Q: What surface of the target does the binder cover?

A: The target is a bacterial 5-formyltetrahydrofolate cyclo-ligase, and the binder, a nanobody, lies across several largely nonpolar strands and their neighboring loops. All structures here are predicted, and each outcome reflects a computed rating of the interface, not a measurement.

Q: These are the starting sequences, each numbered sequentially, with no antibody scheme.

Target: MRYGRLVAFEEMQPIDLVVVGCVAVSRDGGRTGKGAGFADLELGMLRQFGLVQADTPVVTTVHPVQIVADRQLPMLAHDWSLTWIVTPDEALTTQCDRMQPVGIEWNHIRPEQWRAIPALRALRPEC

Nanobody: QVQLQESGGGLEQPGGSLRLSCATSGVISSIALTGWYRQAPGKQRELVATFYRNGITEYADFVEGRFTISRDNAKNTVYLQMNGLRPEDTAVYYCHALRYDRPRNELYQYWGQGTQVTVSS

A model of the two together, with the target as the first chain:
């Protein structure tokens, strides 16, 4: 990545499939990672630039032991839901009724995320 | 529609090296990722390494820096360089690919036939 992340985003082509890593997943589209939330923030940034859409597939590759019961995984408004769960034996669509986030959720950005991604300051509207 | 052909397995001593190859053919333009899984006797198939279309790589924790996945775009071939081999690395190694067919909104999973890696104890 070059300096000036805004320029880098403007040079990117639209993304037609997103693959995310997960610690646990559910068939209703829930997921949890390492708890840092950076994947969801990055997806929000991509959505803000139109590089991903609400219907862009969000896929994870997991082992069957990582699949938990529906509604066991807490999902916040800024969390991106899975649309596909892939195990060695199968690729399953999820039964998710949540809307995907529409962009960056500015009120939920943590201080460590602000420090890790300086380009966020350049992206924020003046209010 | 996608064919995966592995090669490069064999017998090696502990601490030795092997390089696995996975040649890809067919409808390759929509492959989102290619990677390696392994299956030891009596165990479930487990992920080893993944090479994403955008060039990002990921490894299972047990790899511990010993393996490197890479891609030669001109040959449509993904490699797994395996160094520091241990007896517990003994398994059948399978090449794996995911392809996303955007017009149909369908995700397809493909597997090779597998190549045996044996590390003497």
């Amino acid at each position: 990545m070059r300096y000036g992340r805004l320029v880098a985003f403007e040079e990117m082509q639209p993304i037609d499939l997103v693959v995310v890593g997960c610690v646990a997943v559910s068939r209703d589209g829930g997921r949890t990672g390492k708890g840092a939330g950076f994947a969801d923030l990055e997806l929000g940034m991509l959505r803000q630039f139109g590089l991903v859409q609400a219907d862009t597939p969000v896929v994870t590759t997991v082992h069957p032991v990582q699949i938990v019961a529906d509604r066991q995984l807490p999902m916040l408004a800024h969390d991106w839901s899975l649309t596909w769960i892939v195990t060695p034996d199968e690729a399953l669509t999820t039964q998710c009724d949540r809307m995907q986030p529409v962009g960056i959720e500015w009120n939920h950005i943590r201080p460590e995320q602000w420090r890790a991604i300086p380009a966020l300051r350049a992206l924020r509207p003046e209010c | 529609q996608v064919q995966l052909q592995e090669s490069g397995g064999g017998l090696e001593q502990p601490g030795g090296s092997l390089r696995l190859s996975c040649a890809t053919s067919g409808v390759i333009s929509s492959i989102a990722l290619t990677g390696w899984y392994r299956q030891a006797p009596g165990k479930q198939r487990e992920l080893v390494a993944t090479f994403y279309r955008n060039g990002i790589t990921e490894y299972a924790d047990f790899v511990e820096g010993r393996f490197t996945i890479s891609r030669d775009n001109a040959k449509n071939t993904v490699y797994l360089q395996m160094n520091g081999l241990r007896p517990e690395d003994t398994a059948v190694y399978y090449c794996h690919a995911l392809r996303y067919d955007r017009p149909r909104n369908e995700l397809y999973q493909y597997w090779g036939q597998g190549t045996q890696v044996t590390v003497s104890s």

What do the replacements Leu98Ile and Leu107Trp do together?

A: Both leucines sit in CDR3, Leu98 against target Val86 and Leu107 against target Val59 and Trp84. The variant ranks far worse than the start. It has no reliable placement on the target. Tryptophan may be too bulky, but the two effects cannot be separated.

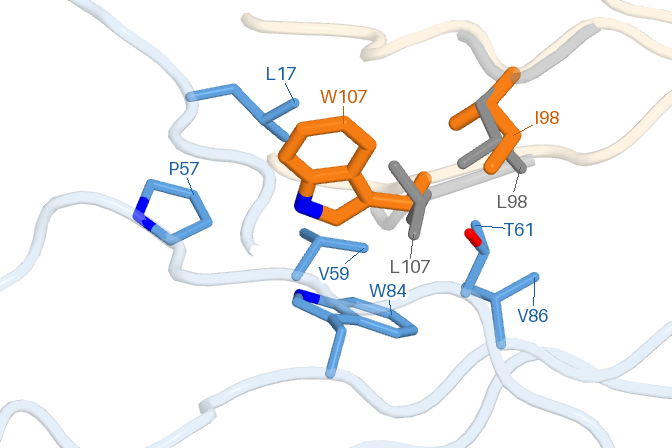
Leu98Ile and Leu107Trp are overlaid on the earlier pose near target Val59, Trp84 and Val86, with old side chains gray, new ones orange and target residues blue. Throughout, dashed lines are the polar contacts of just the one model drawn; only those that persist from model to model count as bonds in the text.

Q: What about Leu33Asp with Leu98Ser?

A: Leu33, in CDR1, touches target Val19, and Leu98 touches target Val86. The calculation strongly disfavors the pair and yields no dependable pose. Polar side chains probably make poor partners for these valines, though either replacement could be responsible.

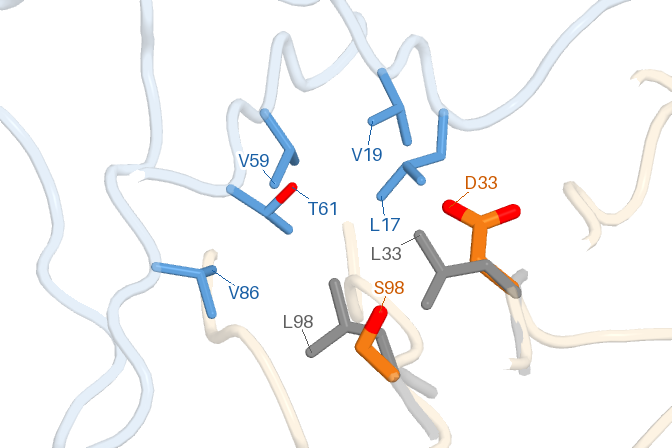
Leu33Asp and Leu98Ser are overlaid on the earlier pose near target Val19 and Val86.

Q: And Tyr100Asp?

A: Tyr100, in CDR3, rests on target Leu17 and Pro57. This variant ranks worse. Aspartate keeps only Leu17, and the nanobody shifts, gaining contacts with target Met12, Gln13 and Thr61 but losing others with Asp16, Val19 and Val86. The ring may help seat the loop.

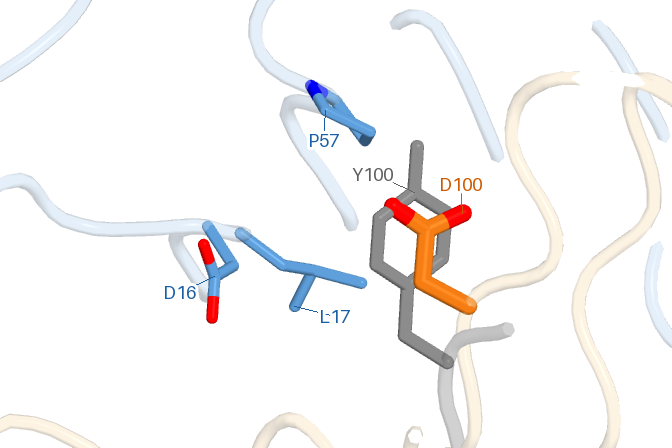
Tyr100Asp is shown with target Asp16, Leu17 and Pro57.

Q: How does Tyr100Lys fare?

A: It removes the same ring from target Leu17 and Pro57, and is computed to be highly unfavorable. No trustworthy pose emerges. Neither charge seems a substitute for an aromatic face on this nonpolar patch.

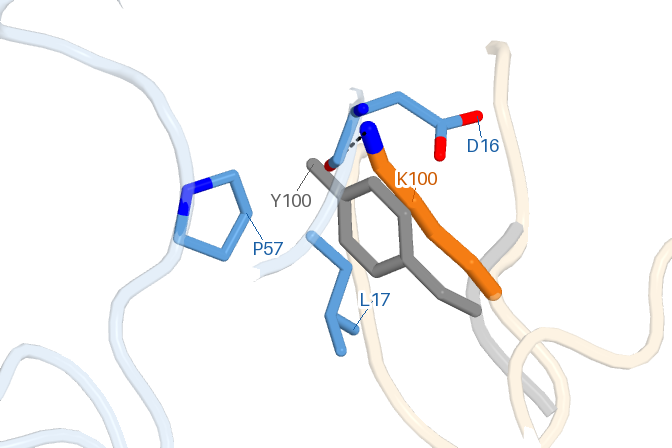
Tyr100Lys is shown with target Asp16, Leu17 and Pro57.

Q: What happens with Leu33Phe?

A: Leu33 lies against target Val19. The replacement is favored by the calculation, and this variant becomes the working design. Phe33 itself has no consistent target contact, but the pose shifts: binder Tyr52 reaches target Val20 and Gly21, and binder Arg53 reaches Ile15. Some packing on target Asp16, Leu17 and His63 is lost. The benefit is probably indirect, through reseating of CDR2.

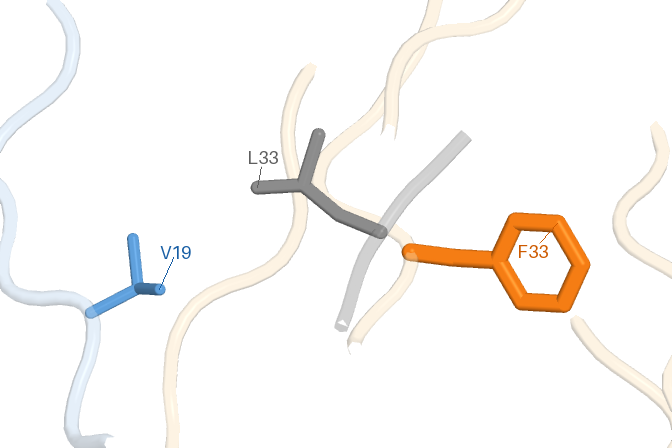
Leu33Phe is shown with target Val19.

Q: What does Asn54Ala do?

A: In the working design, Asn54 of CDR2 hydrogen-bonds to Glu42 on a target helix. The variant ranks about the same and is not kept. Alanine only grazes Glu42, and binder Arg53 loses its salt bridge to that residue, suggesting that these polar links add little overall.

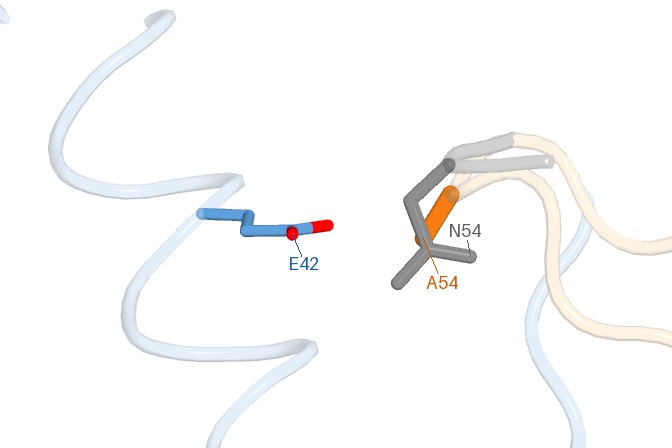
Asn54Ala is shown with target Glu42.

Q: And Leu107Thr?

A: Leu107 now nestles among target Leu17, Val59 and Trp84. Threonine ranks far worse, leaving the nanobody's position uncertain. Shorter and more polar, it probably cannot fill this hydrophobic space.

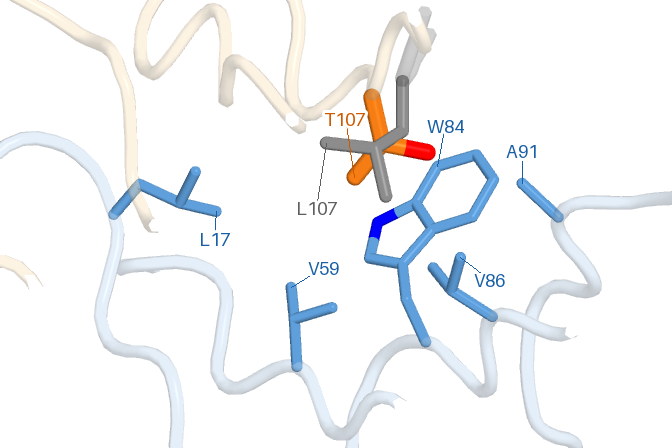
Leu107Thr is overlaid on the earlier pose near target Leu17, Val59 and Trp84.

Q: What about Glu106Asp?

A: Glu106, in CDR3, only brushes target Trp84. The ranking is essentially unchanged, and glutamate stays. Aspartate makes the same marginal contact, so the length of this acidic side chain seems unimportant.

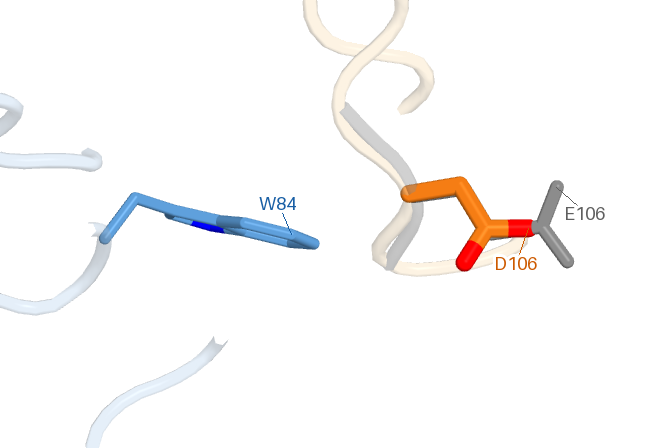
Glu106Asp is shown with target Trp84.

Q: How does Leu98His fare?

A: Leu98 still leans on target Val86. Histidine is strongly disfavored by the calculation, which finds no convincing pose. Its polar ring may lack hydrogen-bond partners among the aliphatic side chains there.

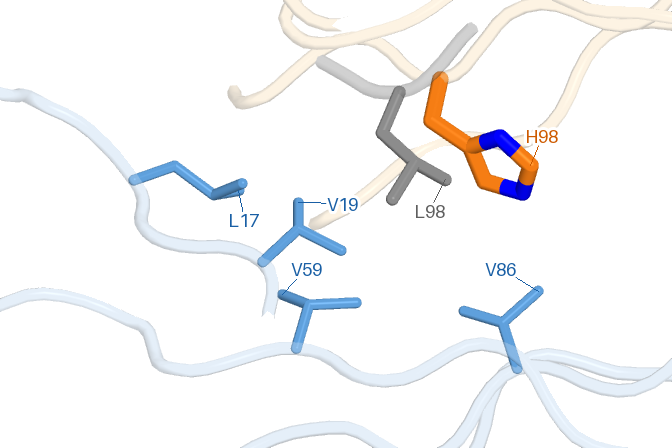
Leu98His is shown with target Leu17, Val19, Val59 and Val86.

Q: What do Asn105Asp and Glu106Asp do together?

A: Both original CDR3 residues just skim target Trp84. The pair is computed to be unfavorable. The aspartates still skim it, while binder Arg53 loses packing on target Ile15 and Leu46. Since Glu106Asp alone is neutral, the added charge at 105, alone or in combination, is the likelier cause, though the local contacts do not show why.

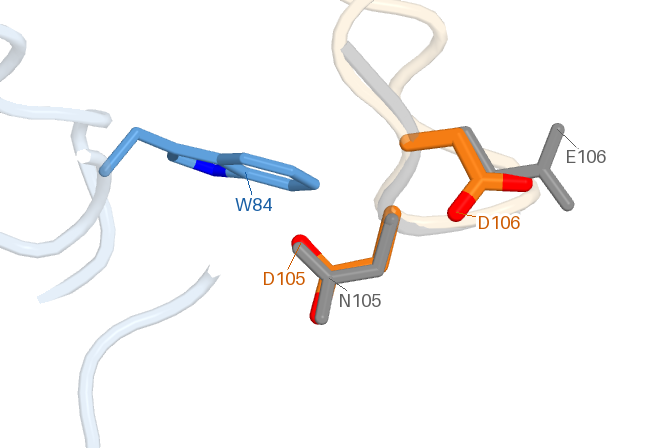
Asn105Asp and Glu106Asp are shown with target Trp84.

Q: And Asn54Leu with Gln109Ile?

A: Asn54 hydrogen-bonds to target Glu42. Gln109, in CDR3, touches target Val86 and hydrogen-bonds to the target backbone at Thr87 and Glu90. The variant ranks better, and both replacements join Phe33 in the working design. Leu54 settles against target Phe9, Met12, Glu42 and Leu46, and Ile109 against target Val86, Glu90 and Ala91. Burying nonpolar surface plausibly outweighs the lost hydrogen bonds, but neither replacement can be credited alone.

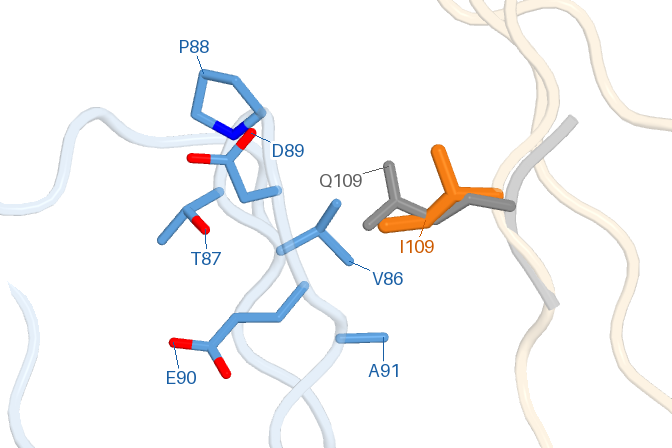
Gln109Ile is shown with the target stretch from Val86 to Ala91.

Q: What about Tyr100Asn with Glu106Arg?

A: Tyr100 now rests on target Pro57, and Glu106 hardly reaches target Trp84. This pair ranks far worse than the working design. Asn100 keeps the Pro57 contact and hydrogen-bonds to the backbone of target Asp16, while Arg106 finds no lasting partner. Losing the ring, reversing the charge, or both may be to blame.

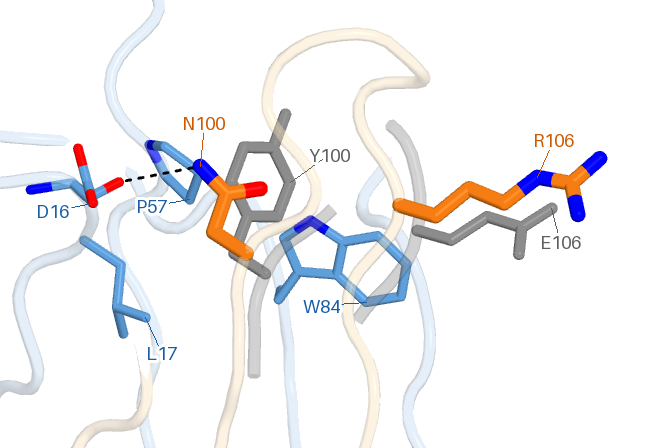
Tyr100Asn and Glu106Arg are shown with target Asp16, Pro57 and Trp84.

Q: What does Leu98Phe do?

A: Leu98 contacts target Val86. Phenylalanine is computed to be unfavorable, even though it touches target Leu17, Val19, Val59 and Thr61 as well as Val86. The contacts do not explain this; perhaps the rigid ring crowds the site.

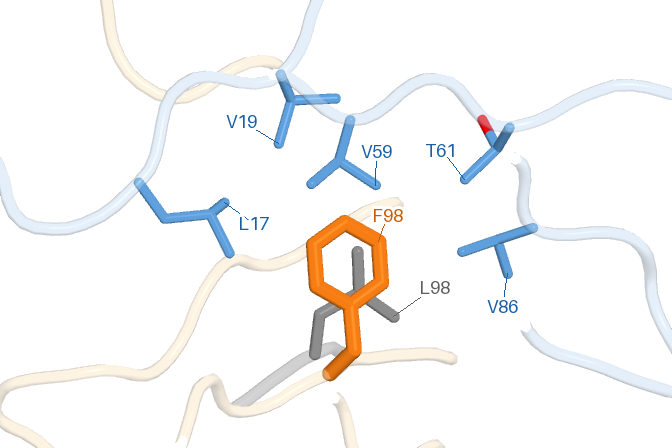
Leu98Phe is shown with target Leu17, Val19, Val59, Thr61 and Val86.

Q: How do Leu98Ile and Tyr100Phe fare together?

A: Leu98 meets target Val86, and Tyr100 meets target Pro57. The variant comes out about level, so the working design stands. Both contacts persist, with Ile98 adding target Leu17 and Val59, and Phe100 adding target Leu17 and Trp84. Unless the effects cancel, the tyrosine hydroxyl seems dispensable and isoleucine acceptable. That casts suspicion on Leu107Trp in the first variant, although the background differs.

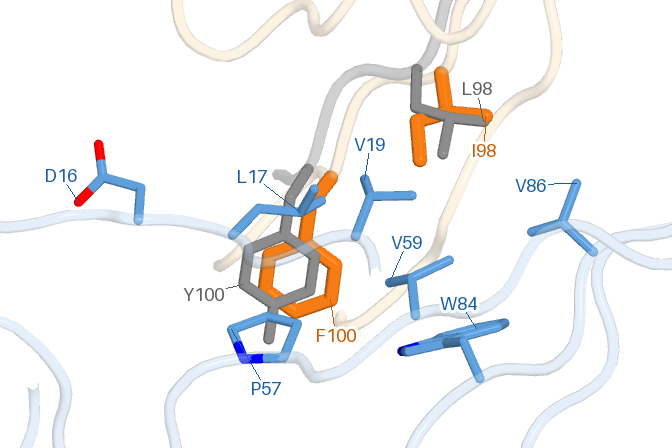
Leu98Ile and Tyr100Phe are shown with target Leu17, Pro57, Val59, Trp84 and Val86.

Q: And Glu58Tyr with Ile109Arg?

A: Glu58, in CDR2, forms a salt bridge with target Lys34, and Ile109 lies on target Val86, Glu90 and Ala91. The calculation disfavors the pair. Tyr58 scarcely reaches Lys34, while Arg109 keeps the packing and hydrogen-bonds to the target backbone at Thr87, Pro88 and Asp89. The cost could come from the lost salt bridge or from partly burying arginine's charge.

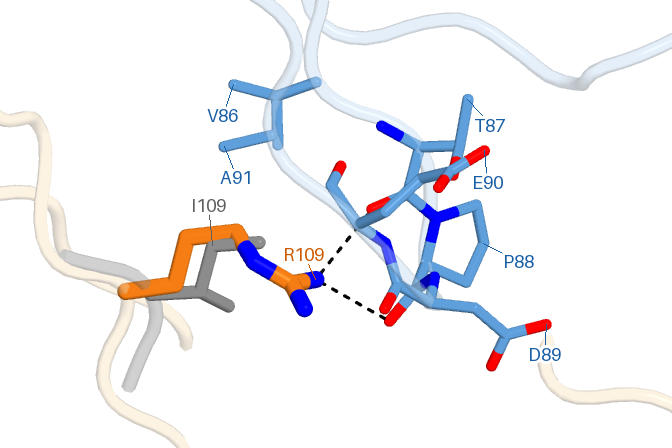
Ile109Arg is shown with the target stretch from Val86 to Ala91.

Q: What about Leu98Phe with Ile109Leu?

A: Both original residues touch target Val86, and Ile109 also meets target Glu90 and Ala91. The variant ranks worse. Leu109 keeps isoleucine's partners, while Phe98 trades Val86 for target Leu17, Val19 and Val59. Leu98Phe is unfavorable alone, so it is the probable cause.

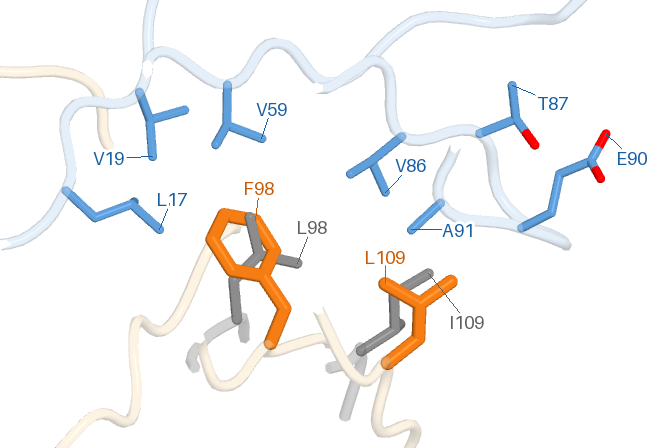
Leu98Phe and Ile109Leu are shown with target Leu17, Val19, Val59, Val86, Glu90 and Ala91.

Q: Which design ranks best overall?

A: The working design with Leu33Phe, Asn54Leu and Gln109Ile. It ranks better than the start, and its interface is predicted with moderate confidence.

Its sequence is: QVQLQESGGGLEQPGGSLRLSCATSGVISSIAFTGWYRQAPGKQRELVATFYRLGITEYADFVEGRFTISRDNAKNTVYLQMNGLRPEDTAVYYCHALRYDRPRNELYIYWGQGTQVTVSS

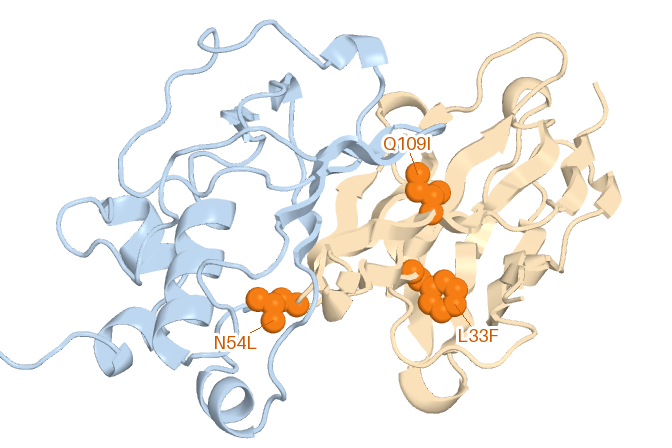
The final complex is shown with the target pale blue, the binder pale orange and the side chains that differ from the start as orange spheres.

Q: What does this target want from a binder?

A: The predictions favor well-fitted nonpolar side chains in CDR3: leucine, or perhaps isoleucine, at 98 against target Val86, an aromatic ring at 100 on target Pro57, and leucine at 107 among target Leu17, Val59 and Trp84. They also favor phenylalanine at 33, apparently indirectly, and the pairing of leucine at 54 on the target helices with isoleucine at 109 beside target Ala91.

Polar links surround this core in the model: binder Glu58 and Arg102 form salt bridges with target Lys34 and Asp55, while framework Gln44 and Trp111 hydrogen-bond to target His63 and the Pro88 backbone. No variant isolates their value.

The predictions argue against charge at 100, histidine or phenylalanine at 98, threonine at 107 and probably aspartate at 105. They seem to reward suitable size and shape more than extra contacts or hydrogen bonds.